Designing a minibinder against L-alanyl-D-glutamate peptidase

The target is an L-alanyl-D-glutamate peptidase from Bacillales.

Target sequence: MAFKMIYDTRNRTNLDKLADHTKVAAYKWYNYCINNQIQLLIYETIRTVAQQKQNVANGKSQTMKSYHLVGQALDWVLVDSKGNTLWNAYKTANGMKVINYAKSIGFVSGHDWGWDSPHLQYEHKGYGTDIFGKIKVDKGELTMSQYNELSAKIKELEEQLKNKANIKTDTVVDETHMESWDWAIAQGIIKGDGKSMNPTGALSRQQMATMLKRYHDKYIVK

Starting binder sequence: MSKEFKKLLKRLDKVQSKFGFVFEEVKELIKNPKKLEKARKIAEDFLEEARPLIEELKEYDPEETQVAKNFASGAEFLLEKVKSQ

In silico complex, binder last:
């Protein structure tokens, strides 16, 4: 009988909120758990600045530098076959398999800190360096130094993106290409990305392969 | 989905988000014997919020009810850790 993750939908909803590189690693880890028939619940990934502020305001000197704020952390707990969480099971064989595999693919586990066994964080190249799922940080909660560093990094990345072939898209088709463009759309060879047709956008090798396959299937193959 | 069930699911989302903070806070506070009463209060306050939600969700959805029970179970685990100090 095939294994079924009891909380699969809820787990995937939470995993999908993670920053892009962290999400890739987290799904590799999640698939490992499924392939080893380990039931678990993922109960936190993204944490808002407002939620973190409430904890700090209660008189704690906790830093606002939480990997949950930047989509680089998740919290998990083992679950039994009936869907009950097993909060005291991190040291069991299955708990250690989950932790050790996560560490083998780049996660830091709060289990090693002696107190935060549910916590996994994906440091990547450091805090906030996984920017594709990024959460806006409340300016009032960063030091001025931290804010300036983030702003400078954003400007640097924006300049790097301007130098890439695929950072400028234009909805205006050049007249010299209009006949070919209109024909390719009418034939279904060019379909866009669901948001835009991207007539000046860069074409990946994968997209080219897809367009060639559409042409082949339509005009070459009987 | 009824408006009442949607409101309960929003409460469950808030309980889930709060639980992450509760877990971290209680586990940190347990390290200091002078802060054990504060740790107990935090876990007990969470249970006071979670337990009514469990009872209300029973009217609507067994899976969501179990999710709420799981967070209450987590807070009960934390409370046992406080008491065992």
């Amino acid at each position: 009988m095939a294994f079924k993750m009891i909380y699969d939908t809820r787990n995937r909803t939470n995993l999908d909120k993670l920053a892009d590189h962290t999400k890739v690693a987290a799904y590799k880890w999640y698939n490992y758990c499924i392939n080893n028939q380990i039931q678990l619940l993922i109960y936190e990934t993204i944490r808002t600045v407002a939620q973190q502020k409430q904890n700090v305001a209660n008189g704690k000197s906790q830093t606002m530098k939480s990997y949950h704020l930047v989509g680089q952390a998740l919290d998990w707990v083992l679950v039994d076959s009936k869907g009950n969480t097993l909060w005291n099971a991190y040291k069991t064989a299955n708990g250690m398999k989950v932790i050790n595999y996560a560490k083998s693919i780049g996660f830091v586990s709060g289990h090693d800190w002696g107190w935060d066994s549910p916590h996994l964080q994906y440091e990547h190249k450091g805090y906030g360096t996984d920017i594709f799922g990024k959460i806006k940080v409340d300016k009032g909660e960063l030091t001025m130094s931290q804010y300036n560093e983030l702003s400078a990094k954003i400007k640097e990345l924006e300049e790097q993106l301007k130098n890439k072939a695929n950072i400028k898209t234009d909805t205006v088709v050049d007249e010299t290409h209009m006949e070919s463009w209109d024909w390719a759309i009418a034939q279904g060879i060019i379909k866009g990305d669901g948001k835009s047709m991207n007539p000046t956008g860069a074409l990946s090798r994968q997209q080219m392969a897809t367009m060639l396959k559409r042409y082949h299937d339509k005009y070459i193959v009987k | 989905m009824s408006k009442e069930f949607k409101k309960l699911l929003k409460r469950l989302d808030k309980v889930q988000s709060k639980f992450g903070f509760v877990f971290e806070e209680v586990k940190e506070l347990i390290k200091n014997p002078k802060k054990l009463e504060k740790a107990r209060k935090i876990a007990e306050d969470f249970l006071e919020e979670a337990r009514p939600l469990i009872e209300e969700l029973k009217e609507y959805d067994p899976e969501e009810t179990q999710v709420a029970k799981n967070f209450a179970s987590g807070a009960e685990f934390l409370l046992e850790k406080v008491k065992s100090q």

Every structure and binding outcome described here is computed rather than measured.

The F23I mutant is predicted to be less able to bind the target than the starting design, which remains the incumbent. On binder helix 1, F23 rests against the target's W87 and P118, whereas isoleucine meets its Y43 and W115. Binder K27 gains a salt bridge to target D116, and binder E24 escapes nearby negative charges, but binder K31 loses target W115. An aromatic ring may fit beside the target's proline better than a branched chain.

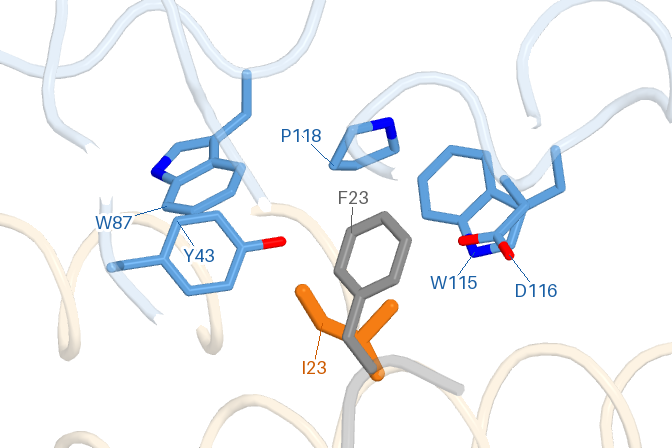
F23I is shown with target Y43, W87, W115, D116 and P118, with the old side chain gray, the new one orange and the target's residues blue. Throughout, dashed lines are the polar contacts of just the one model drawn; the discussion ignores those that don't recur across predictions.

F21L, also on helix 1, renders the binder more potent in the predictions and is carried forward. Phenylalanine touches the target's N55, while leucine also reaches its R47 and Q52. Binder Q66 picks up target G83 as well. The smaller aliphatic side chain probably settles more easily among the carbon portions of these polar side chains.

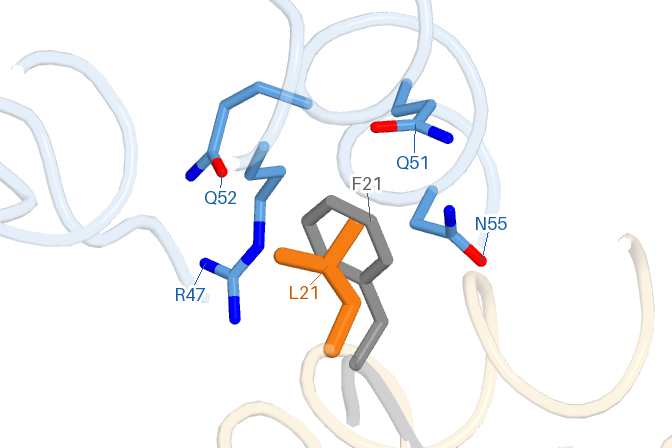
F21L is shown with target R47, Q51, Q52 and N55.

With F77Q on helix 3, the incumbent is expected to remain by far the better binder. F77 lies against the target's W87 and N88. Glutamine keeps the first contact and hydrogen bonds to the asparagine, but the binder shifts, separating its L21 from target N55 and its Q66 from target G83. A hydrogen bond seems a poor exchange for a broad nonpolar face against tryptophan.

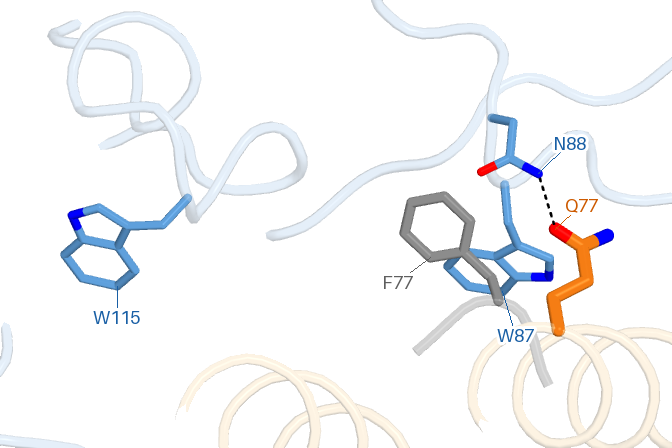
F77Q is shown with target W87, N88 and W115.

In the models, the N70Y mutant seems to bind far less strongly than the incumbent. From helix 3, N70 hydrogen bonds to the target's Y7 and to its backbone at G83 and T85. With tyrosine, the binder cannot be placed reliably. The compact amide can both donate and accept hydrogen bonds, in a geometry that a bulky ring probably cannot reproduce.

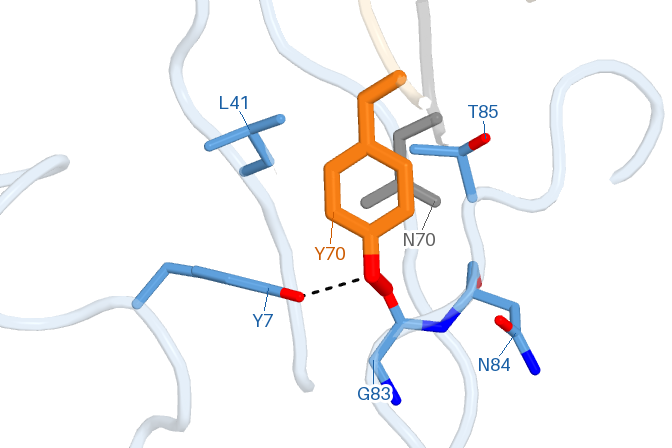
N70Y is shown with target Y7, L41, G83, N84 and T85.

Mutation F23Y is predicted to be affinity-enhancing and joins F21L in the incumbent. Both rings lie against the target's P118. Elsewhere, binder Q66 loses target G83, and binder E24 comes near the like-charged target E44. These contacts do not explain the gain, though the added hydroxyl may suit partly polar surroundings.

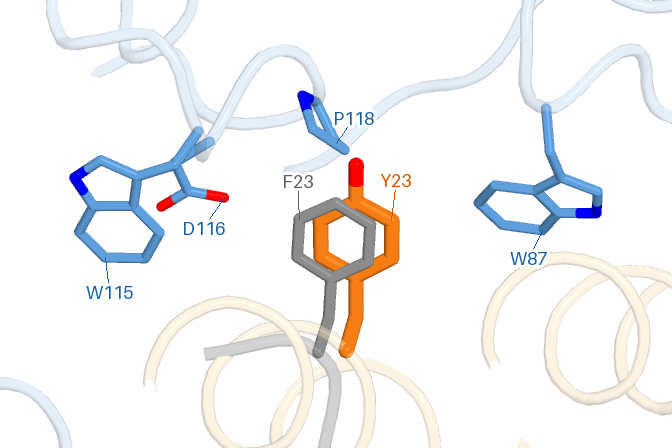
F23Y is shown with target W87, W115, D116 and P118.

The I42Y mutant is expected to be about as able to bind as the incumbent and is not kept. On helix 2, I42 has no consistent contact with the target. Tyrosine reaches across to hydrogen bond with target N55 and lean on target K60, so added contacts need not improve a design.

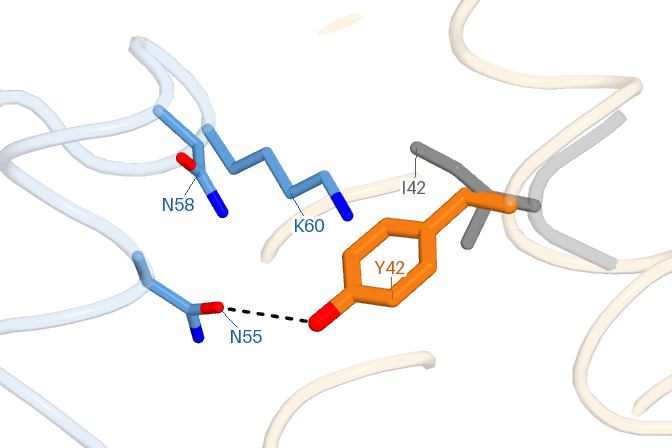
I42Y is shown with target N55, N58 and K60.

Q16L makes the binder far less potent in the predictions. On helix 1, Q16 hydrogen bonds to target R10 and to the backbone of target Y43, and also rests against that tyrosine. Leucine merely grazes the arginine. Its side chain cannot form hydrogen bonds, which likely accounts for the loss.

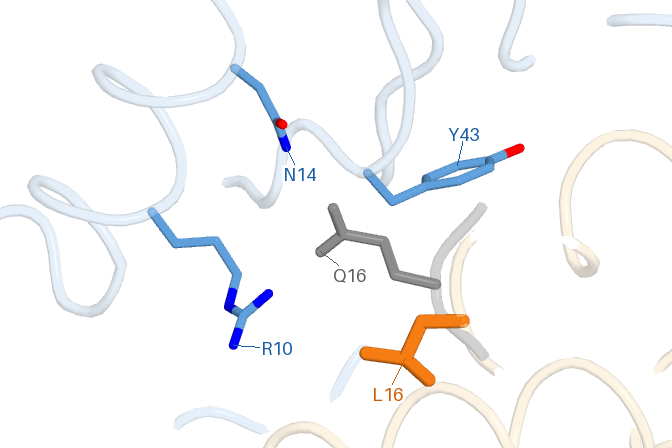
Q16L is shown with target R10, N14 and Y43.

If L12Y is made on helix 1, the incumbent is predicted to be the better binder by a wide margin. L12 only brushes the target's R10, yet the mutant has no dependable bound arrangement. So faint a contact explains little, though the larger ring might crowd the interface or disturb the binder's fold.

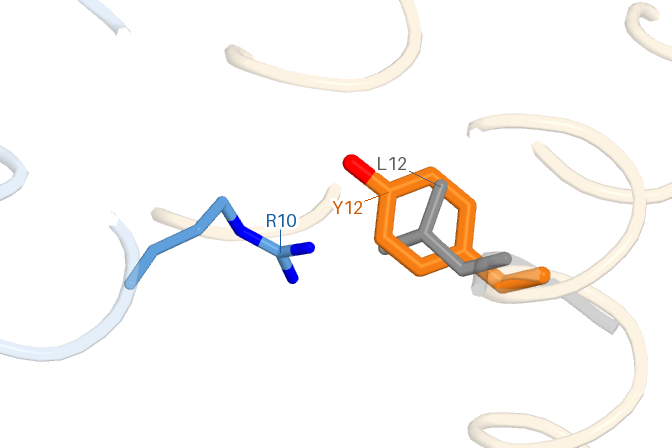
The L12Y mutant is laid onto the earlier design's pose beside target R10.

The K38Q mutant appears in the models to bind more strongly than the incumbent, and replaces it. On helix 2, K38 hydrogen bonds to the backbone of target N58, whereas glutamine only skims target N58 and K60. Binder Q66 regains target G83, and binder E24 is no longer close to target E44. Removing a positive charge near the target's K60 may outweigh the lost bond.

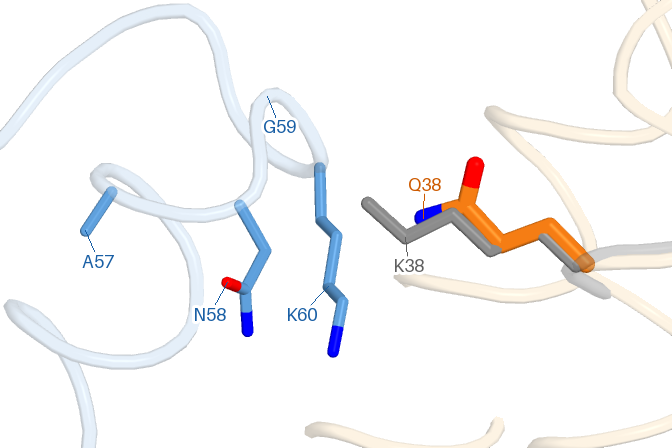
K38Q is shown with target A57, N58, G59 and K60.

Mutation Y23F is computed to be affinity-lowering, so tyrosine stays. The restored phenylalanine keeps target P118 and adds target W87, so the contacts again fail to explain the result. Still, tyrosine is preferred both with and without K38Q, which points to a benefit from its hydroxyl.

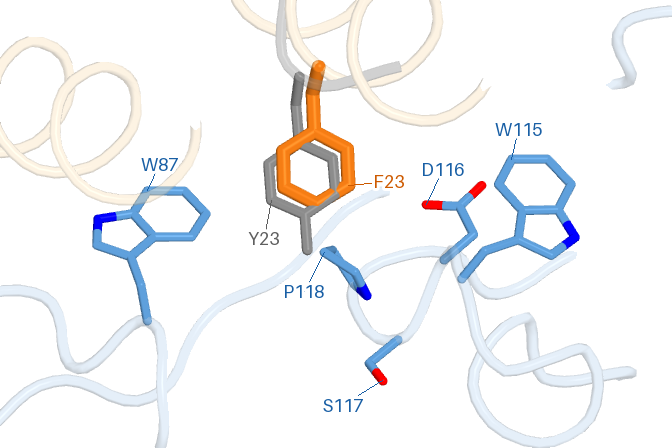
Y23F is shown with target W87, W115, D116, S117 and P118.

S17Y, on helix 1, is predicted to leave the binder much less able to bind. In the incumbent, serine lightly touches the target's E44 and Q51. Tyrosine presses against target R47 and Q51 and hydrogen bonds to the latter's backbone, while binder Q66 loses target G83. The extra bulk may keep the binder from seating well.

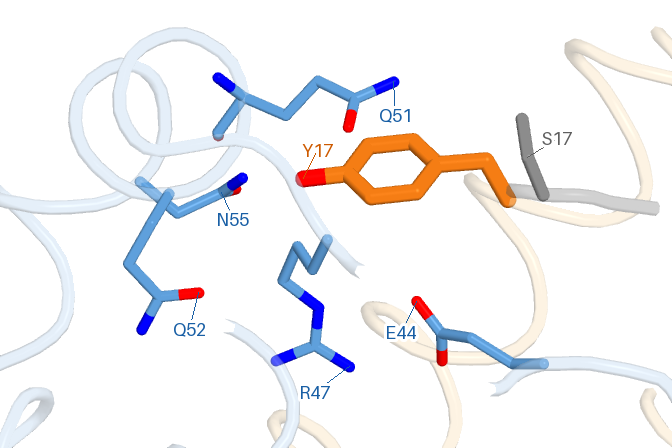
S17Y is shown with target E44, R47, Q51, Q52 and N55.

E28V, further along helix 1, leaves the binder's predicted potency about the same and is not carried forward. Glutamate scarcely reaches target W115, while valine sits against it and target Q62. Binder I42 also gains target K60, and binder F71 gains target L41. These additions bring no clear benefit, suggesting a tolerant position at the edge of the site.

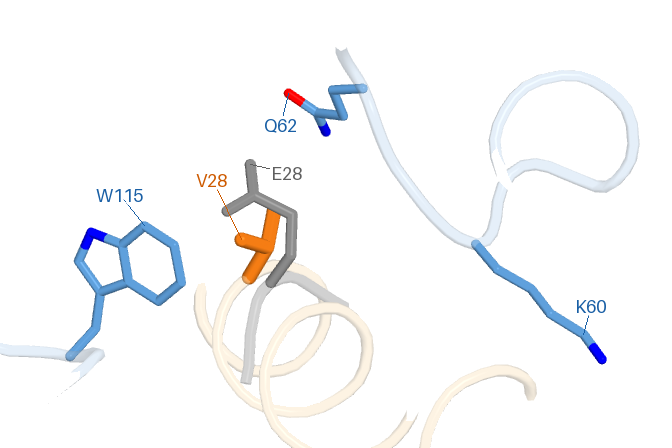
E28V is shown with target K60, Q62 and W115.

If L21M is made, the mutant is expected to roughly match the incumbent as a binder, so leucine is retained. Both side chains contact the target's R47 and N55, and methionine adds its Q51. Reaching the arginine, which the original phenylalanine does not do, may be what makes either aliphatic chain suitable.

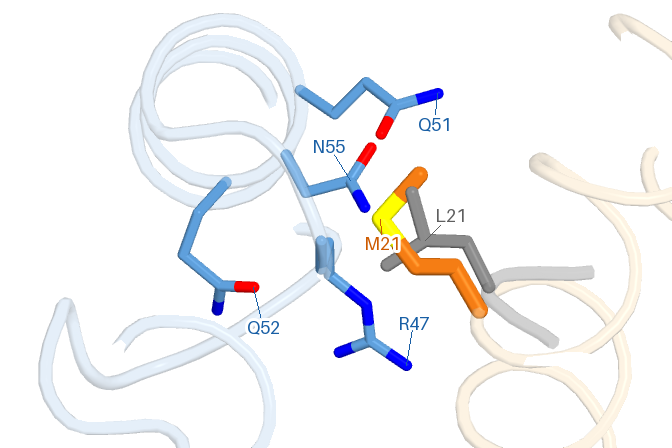
L21M is shown with target R47, Q51, Q52 and N55.

It seems from the predictions that the G74F mutant binds far less strongly than the incumbent. On helix 3, G74 makes only glancing contact with the target's W87, and with phenylalanine the binder's placement becomes uncertain. Glycine probably leaves room for the tryptophan that a ring would take away.

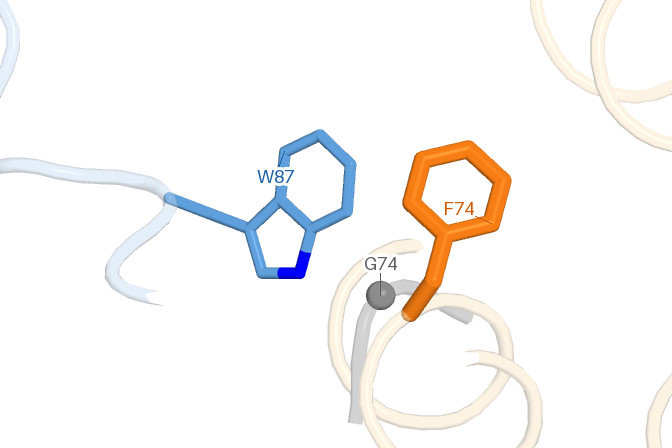
G74F is shown with target W87.

Mutation G20W is modelled as sharply affinity-lowering. On helix 1, G20 lies just within reach of the target's Y43, E44, R47 and D75. No trustworthy complex emerges with tryptophan, likely because the helix approaches too closely here to admit so large a side chain.

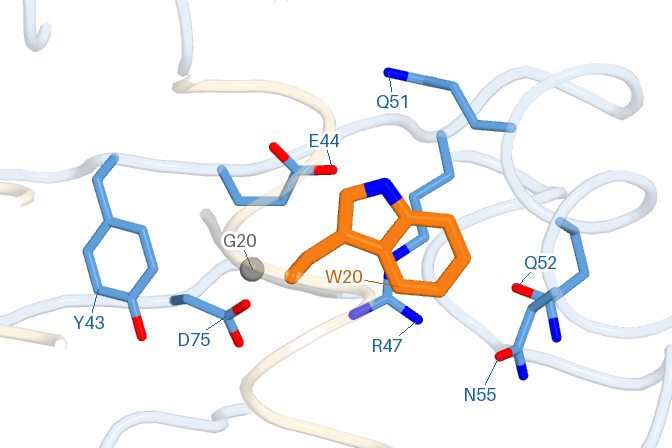
G20W is shown with target residues including Y43, E44, R47 and D75.

The best design overall carries F21L, F23Y and K38Q. It is predicted to bind far better than the starting design, and its interface is modelled with confidence.

Final binder sequence: MSKEFKKLLKRLDKVQSKFGLVYEEVKELIKNPKKLEQARKIAEDFLEEARPLIEELKEYDPEETQVAKNFASGAEFLLEKVKSQ

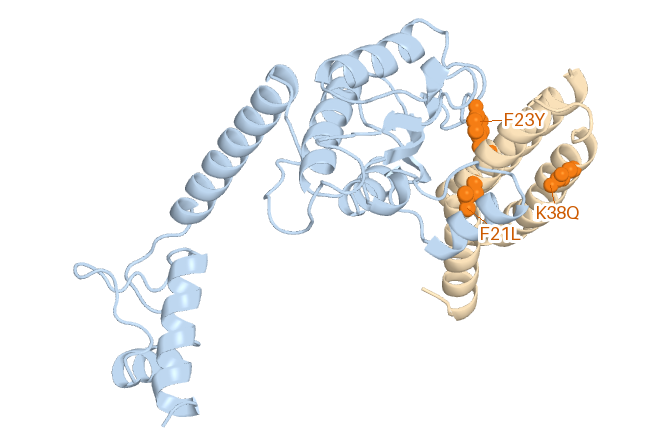
The final complex is shown with the target pale blue, the binder pale orange and the side chains changed by F21L, F23Y and K38Q as orange spheres.

Against this target, the predictions favor an interface carried by binder helices 1 and 3. They favor amides at binder positions 16 and 70, where Q16 hydrogen bonds to target R10 and Y43, and N70 to target Y7, G83 and T85. The binder also does best with an aromatic ring at 77 against target W87, tyrosine at 23 against target P118, leucine or methionine at 21 against target R47 and N55, and glutamine rather than lysine at 38. Binder F19 and F71 cover target Y43, while binder E24 and E64 form salt bridges to target R47 and R10 respectively, although no mutant tests these roles.

The predictions disfavor large aromatic side chains at binder positions 12, 17, 20, 70 and 74, and support keeping serine at 17 and glycine at 20 and 74, where space appears tight. Extra contacts from binder positions 28 and 42 bring no clear predicted gain.